A histidine lies along one strand of the target, with an isoleucine on one side and a pair of arginines on the other. This strand and its neighbours form the site for a nanobody designed against a type VI secretion system protein from Pseudomonadota. Every structure and binding effect described here is a prediction, and nothing has been measured.

The target sequence is: MAFPFFFRREAARRTAVKRVVAAMVCASLAACASLPARKETADLIVKIKVSEGANPDEHQRPAPVMVRLYELKSAGAFENADFFTLQSDSRKVLGDDAIATDEFVMRPGDTRDIHRRADSAGTSVGVLVGYRELGKSVWRAVHKLRPAPEDAWYRAFTPRTKIKLNVDVGQQTVTITELE

The starting nanobody is: QVQLQESGGGLVQAGGSLRLSCAASGGTFSTLNMAWFRQAPGKAREFAAGIDASDGTTDYEDSVKGRFTISRDNAKNTMYLQMNSLKPEDTAVYYCAAYDDKSGWFSSSADRYDYWGKGTQVTVSS

Computed backbone of the complex, before any changes:
């Protein structure tokens, strides 16, 4: 008589413990799944290289050149504006499209390393180069940024995406190339 | 006018650690992009580590990555450089530098920096 009741009570205790442990594990997993999704924005890492032959004068001598870098909310106004409007007062034509702007004078052969955390509204990087021979130059370049990954709770545990851009300021042409 | 003063330099054996401090006065510390530059004897001044004002994003020169940690304390108007696993090649004068964050871009190029400390010597013996 005691053996049957003893065995059933012990089995019931082991089953109850397993159910409590399982419930605690499920609640822990549910708590992790309910963490707020992390908004993922990339680190923009830009290397600007001015070629040794950049911006030549009439004697083929390279010259210093103005380089202006933008993060853009939308590229349309930047791509459609004329050079002088952008150079003199880009705020008038770009307005809120210009999220972040920096400008430097760079000599032939110079490099500059610059970065920022991409804005969530940013879609593009724009570069304006003050070539002296505007009619013979490609003085503007735009690079469309990859879309941000979907927001997810596990983003808090992963490295932030890096977008590496080379800005090559050539003799009379500027280009933007994304590296791997 | 922003004024910067470094401290914490000295002599240390290879494999040792040092912590540099940069105290800032004048201006608004929380809007400064800040960096450590270093200059070894006979070499150009080079970027070592930087920290931006906007979100505290850090950047490191490749030779110090993983060994050096830059940080800032806005309440104390102080930037720090924790230097671990020091090598004889780390021997240099270390300069604190800053500029006002007006562009939203962070530069590691020395010519962008408006404010400079006088430097602190770090010597790593073999």
């Amino acid at each position: 008589m005691a053996f049957p009741f003893f065995f059933r009570r012990e089995a019931a205790r082991r089953t109850a413990v397993k159910r409590v442990v399982a419930a605690m594990v499920c609640a822990s997993l549910a708590a992790c799944a309910s963490l707020p999704a992390r908004k993922e924005t990339a680190d923009l890492i830009v290397k600007i290289k001015v070629s040794e032959g950049a911006n030549p004068d009439e004697h083929q001598r390279p010259a210093p050149v103005m380089v202006r870098l933008y993060e853009l909310k939308s590229a349309g106004a930047f791509e459609n504006a004329d050079f002088f409007t952008l150079q003199s007062d880009s705020r008038k034509v770009l307005g809120d499209d210009a999220i972040a702007t920096d400008e430097f004078v760079m000599r032939p052969g110079d490099t500059r390393d610059i970065h920022r955390r991409a804005d969530s509204a940013g879609t593009s990087v724009g570069v304006l180069v003050g070539y002296r021979e505007l009619g013979k130059s490609v003085w503007r370049a735009v690079h469309k940024l990859r879309p941000a990954p979907e927001d997810a709770w596990y983003r808090a545990f992963t490295p932030r995406t890096k977008i590496k851009l080379n800005v090559d300021v050539g003799q009379q042409t500027v280009t933007i190339t994304e590296l791997e | 006018q922003v004024q910067l003063q470094e401290s914490g330099g000295g002599l240390v054996q290879a494999g040792g650690s040092l912590r540099l401090s940069c105290a800032a006065s004048g201006g608004t510390f929380s809007t400064l992009n800040m960096a450590w530059f270093r200059q070894a004897p006979g070499k150009a001044r080079e970027f070592a580590a930087g920290i931006d004002a906007s979100d505290g994003t850090t950047d490191y020169e490749d030779s110090v990555k993983g060994r050096f940690t830059i940080s800032r304390d806005n309440a104390k108007n102080t930037m720090y450089l924790q230097m671990n696993s020091l090598k004889p090649e780390d021997t240099a004068v270390y300069y604190c530098a800053a500029y006002d964050d007006k562009s939203g871009w962070f530069s590691s190029s020395a010519d962008r920096y408006d404010y400079w400390g006088k430097g602190t010597q770090v010597t790593v013996s073999s």

Residues are numbered sequentially along each chain, not by an antibody scheme. The binder's CDR3 loop forms backbone hydrogen bonds with the target's Asp113 and His115, while CDR2 lies near the target's Arg117. Each mutant is compared with the baseline, the best design up to that point.

What happens on changing the binder's threonine 57 to isoleucine, when this CDR2 threonine hydrogen-bonds to the target's Arg117?

The mutant is more likely to bind, by the model, and becomes the baseline. Ile57 packs against the target's His115 and Arg117, although the binder's Asp55 loses its salt bridge to Arg117. Nonpolar contact with the histidine ring and the arginine's long stem seems to outweigh the lost polar bonds.

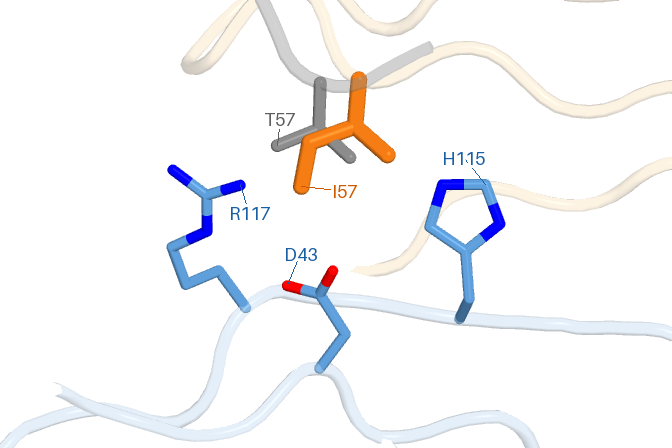
Threonine 57 to isoleucine near the target's Asp43, His115 and Arg117, with the old side chain gray, the new one orange and target residues blue. Throughout, dashed lines are the polar contacts of just the one model drawn; the text follows the consensus of the predictions, so the two can differ.

The binder's Ser107, in CDR3, only grazes the target's Arg112, Asp113 and Ile114. What does serine 107 to leucine do?

Binding becomes far less likely in the model, and serine stays. No reliable placement emerges for the mutant. A bulky, nonpolar side chain may fit poorly in this largely charged spot.

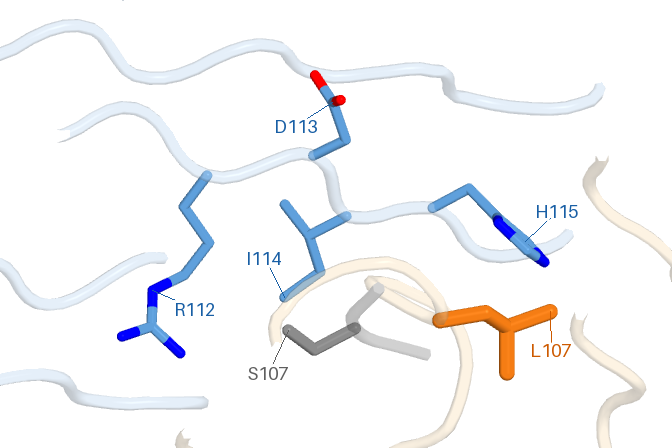
Serine 107 to leucine, overlaid on the baseline's pose beside the target's Arg112, Asp113, Ile114 and His115.

How does glycine 104 to serine fare, given that this binder residue hydrogen-bonds through its backbone to the target's Arg116?

By the model, this mutant is much less likely to bind, so the baseline stands. Its position on the target is uncertain. Serine has the same backbone atoms, which suggests that the loop needs either glycine's unusual backbone angles or the room left by having no side chain.

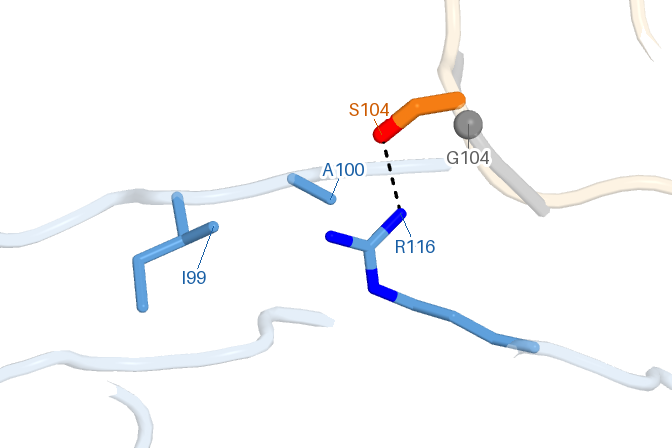
Glycine 104 to serine, with the target's Ile99, Ala100 and Arg116.

In CDR2, the binder's Asp55 now just brushes the target's Arg117. What follows from aspartate 55 to glutamate?

The modelled chance of binding is essentially unchanged, and the substitution is not kept. Glu55 finds no lasting partner, and the binder's Ser108 loses a hydrogen bond to the backbone of the target's Asp113. Position 55 appears to contribute little here with either acid.

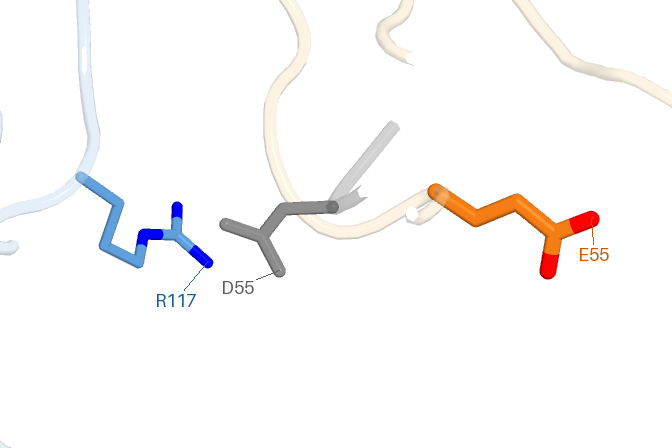
Aspartate 55 to glutamate, with the target's Arg117.

The binder's Phe106 rests against the target's His115 and shares a backbone hydrogen bond with it. What is the effect of phenylalanine 106 to glutamine?

The model makes binding far less likely and cannot settle on a complex, so phenylalanine remains. Glutamine could still offer the backbone bond. The probable loss is the aromatic ring, whose contact with the histidine may hold this stretch of loop in register.

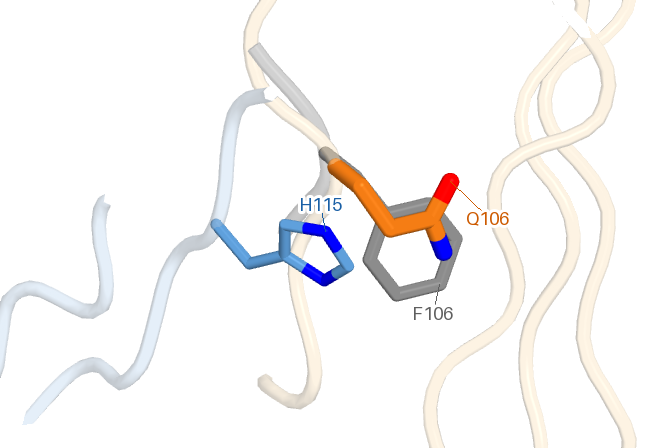
Phenylalanine 106 to glutamine, with the target's His115.

What about serine 103 to threonine, at a CDR3 position where the binder both hydrogen-bonds to and lies against the target's Asp102?

This mutant is more likely to bind, according to the model, and takes over as the baseline. Thr103 keeps both kinds of contact, and the binder's Arg112 now also leans on the target's Phe104. Threonine retains the hydroxyl, and its extra methyl group may steady the loop.

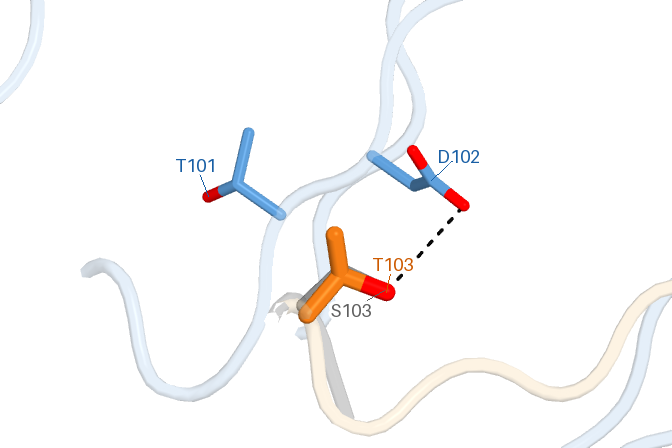
Serine 103 to threonine, with the target's Thr101 and Asp102.

The binder's Ser108 pairs backbone to backbone with the target's Asp113. How does the design respond to serine 108 to alanine?

It is far less likely to bind in the model, and the substitution is dropped. Ala108 keeps the backbone bond, but the binder's Trp105 loses its contact with the target's His115 and its hydrogen bond to the backbone of Ala100. The serine hydroxyl may help shape the loop, though the contacts do not fully explain so large a fall.

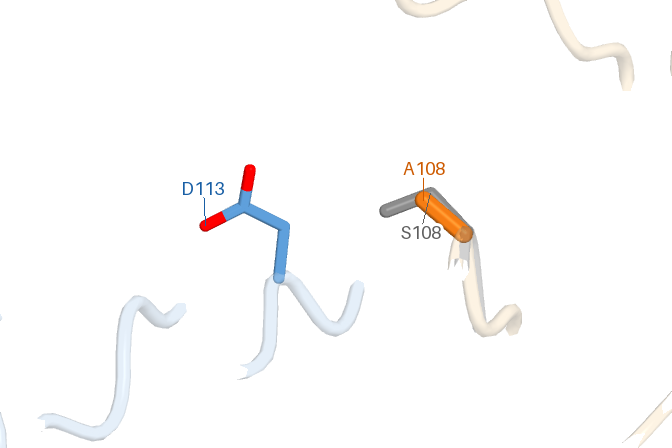
Serine 108 to alanine, with the target's Asp113.

What comes of threonine 103 to valine, with the binder's threonine touching and hydrogen-bonding to the target's Asp102?

The model rates the mutant much less likely to bind, and threonine is retained. No dependable binding position is found. Valine has nearly the same shape but carries a methyl in place of the hydroxyl, so a polar group seems to matter here.

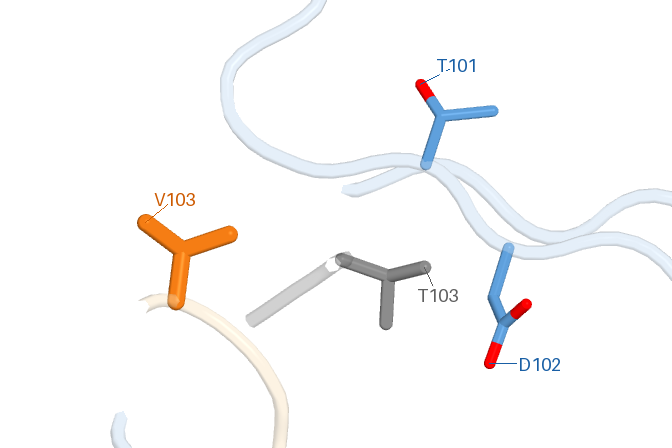
Threonine 103 to valine, overlaid on the baseline's pose near the target's Thr101 and Asp102.

And threonine 103 to lysine, replacing the same partner of the target's Asp102?

Predicted binding is again far less likely, leaving the baseline as it is. The model cannot place this mutant with any assurance. A positive charge might seem a natural match for aspartate, but lysine is probably too long for such close quarters.

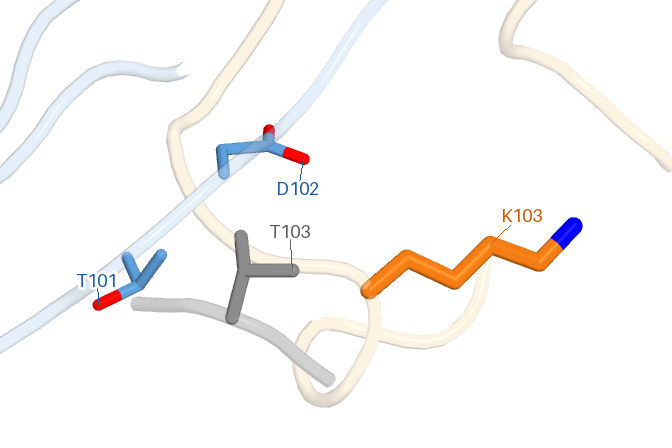
Threonine 103 to lysine, overlaid on the baseline's pose near the target's Thr101 and Asp102.

With the binder's Thr103 still bonded to the target's Asp102, what does threonine 103 to glutamate bring?

It gives a mutant that is far less likely to bind, by the model, and is set aside. The arrangement of the complex stays unresolved. Glutamate adds length and would bring a negative charge close to the target's aspartate, and either could be responsible.

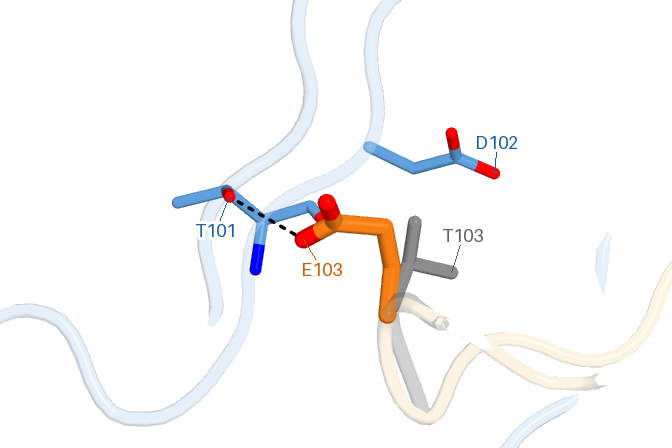
Threonine 103 to glutamate, with the target's Thr101 and Asp102.

The binder's Trp105 contacts the target's Val46, Leu69, Glu71, Ala100 to Asp102 and Ile114 to Arg116, and hydrogen-bonds to the backbone of Ala100. What results from tryptophan 105 to alanine?

The likelihood of binding falls sharply in the model, so tryptophan stays. No convincing complex forms. Alanine can neither span these strands nor replace the ring's hydrogen bond donor, which suggests that the tryptophan anchors the loop.

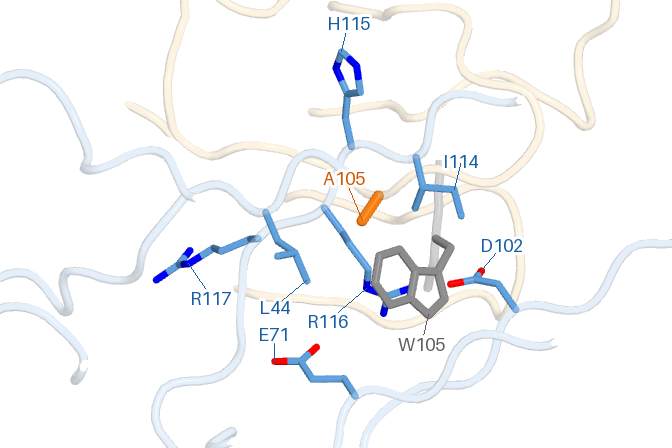
Tryptophan 105 to alanine, with the target's Leu44, Glu71, Asp102, Ile114, His115, Arg116 and Arg117.

Back at the binder's Ser107, in light contact with the target's Arg112, Asp113 and Ile114, how does serine 107 to aspartate turn out?

The model finds it more likely to bind, and it becomes the baseline. Asp107 forms a salt bridge with the target's Arg112 and packs against that residue and Ile114. The bridge apparently outweighs sitting near the target's like-charged Asp102. Meanwhile the binder's Thr103 loses its hydrogen bond to Asp102, so that bond is evidently not essential, and the binder's Arg112 leaves the target's Phe104. Aspartate resembles leucine in shape, so their different outcomes point to charge and polarity.

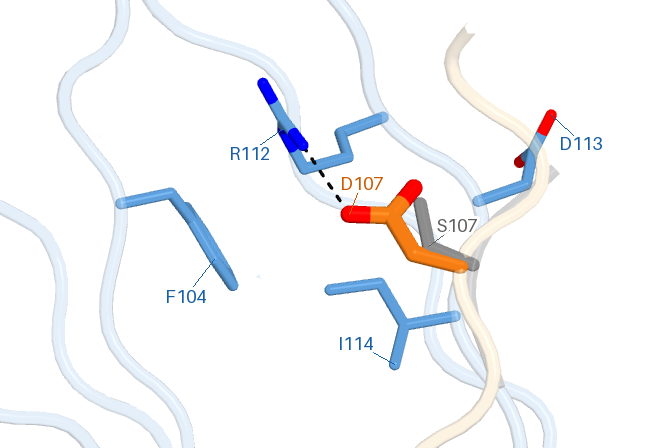
Serine 107 to aspartate, with the target's Phe104, Arg112, Asp113 and Ile114.

The binder's own Arg112 makes a salt bridge with the target's Asp102 while lying close to the target's Arg112, a like charge. What happens with arginine 112 to isoleucine in the binder?

The mutant is much less likely to bind, by the model, and arginine is kept. Where it would sit is unclear. Losing the salt bridge seems to cost more than any relief from repulsion, and the arginine may also buffer the binder's Asp107 against the target's Asp102.

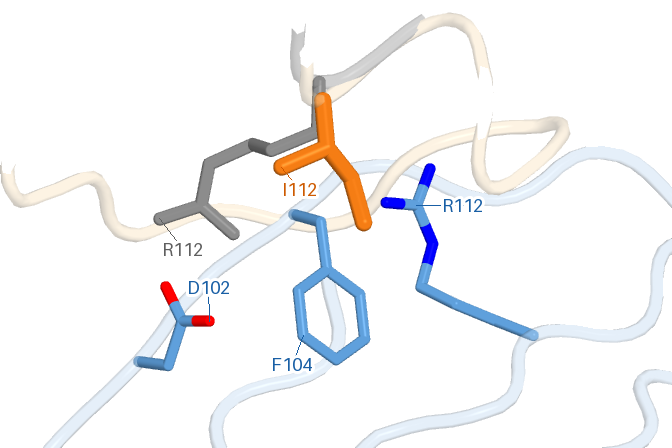
The binder's arginine 112 to isoleucine, overlaid on the baseline's pose near the target's Asp102, Phe104 and Arg112.

The binder's Ser54, in CDR2, has no consistent contact with the target. What does serine 54 to arginine do?

Binding is more likely in the model, and this mutant is the new baseline. Arg54 hydrogen-bonds to the backbone of the target's Arg117, and the binder's Ile57 gains contact with the target's Asp43. The long side chain probably helps by reaching a backbone that serine cannot, despite coming near the positive charge of the target's Arg116.

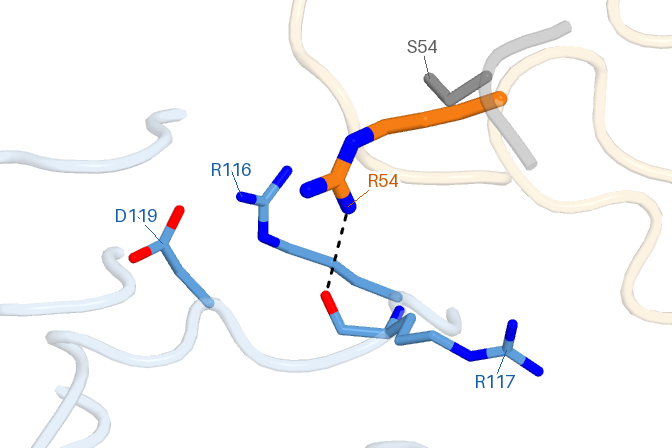
Serine 54 to arginine, with the target's Arg116, Arg117 and Asp119.

What is the outcome of aspartate 111 to alanine, where the binder's aspartate forms a salt bridge with the target's Arg112?

By the model, the mutant is less likely to bind, and it is not carried forward. Ala111 makes no stable contact, and the binder's Arg54 loses its bond to the target's Arg117. The binder's Ile57, Ser108 and Arg112 pick up contacts with the target's His115, Asp113 and Glu103 respectively, but these seem not to compensate. The salt bridge appears useful even with the binder's Asp107 engaging the same arginine.

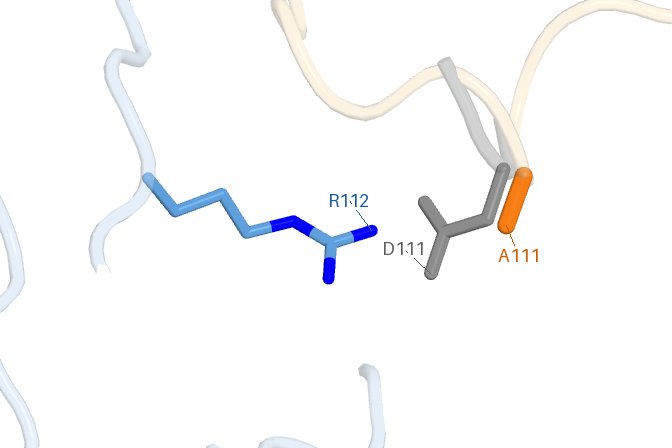
Aspartate 111 to alanine, with the target's Arg112.

The binder's Thr103 now simply rests against the target's Asp102. How does threonine 103 to aspartate compare?

The model judges it less likely to bind, and threonine stays. Asp103 lies against the target's Thr101 instead, while the binder's Trp105 gains contact with the target's Val46. Repulsion from Asp102 is a plausible cause. The setback is milder than with glutamate, perhaps because aspartate is shorter, though the baselines differ.

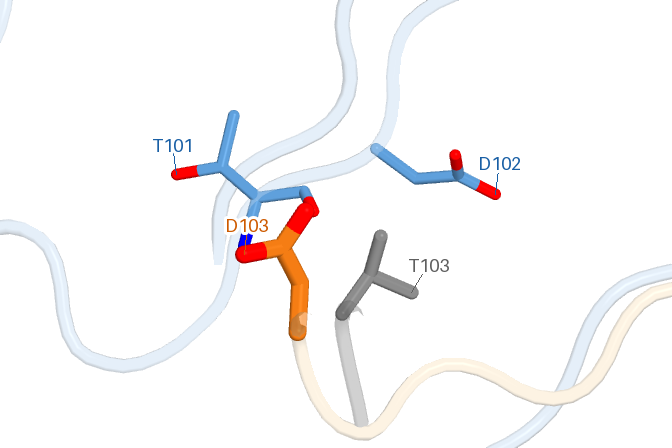
Threonine 103 to aspartate, with the target's Thr101 and Asp102.

The best design overall combines serine 54 to arginine, threonine 57 to isoleucine, serine 103 to threonine and serine 107 to aspartate. By the model, it is far more likely to bind than the starting nanobody, and its interface is predicted with confidence.

Its sequence is: QVQLQESGGGLVQAGGSLRLSCAASGGTFSTLNMAWFRQAPGKAREFAAGIDARDGITDYEDSVKGRFTISRDNAKNTMYLQMNSLKPEDTAVYYCAAYDDKTGWFDSSADRYDYWGKGTQVTVSS

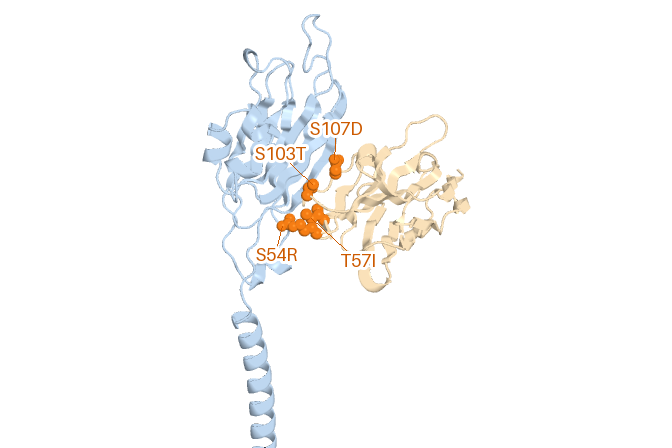
The whole final complex, with the target pale blue, the binder pale orange and the side chains that differ from the start as orange spheres.

For this target, the predictions favor a CDR3 that pairs its backbone with the target's Asp113 and His115. In the binder, that means glycine at 104, a tryptophan at 105 lying across the strands, an aromatic ring at 106 against the histidine, and serine at 108. Position 103 suits a small, uncharged side chain with a hydroxyl, threonine above all.

The predictions also favor matched charges around this core: aspartates at binder positions 107 and 111 for the target's Arg112, and arginine at binder position 112 for the target's Asp102. In CDR2, they prefer a nonpolar isoleucine at 57 against the target's His115 and Arg117, and an arginine at 54 that reaches the backbone of Arg117, while either acid serves at 55.

The choices to avoid, by the model, are a side chain at binder position 104, the loss of either aromatic ring or of the hydroxyl at 108, a charged or purely nonpolar residue at 103, a bulky hydrophobe at 107, and removal of the charge at 111 or 112.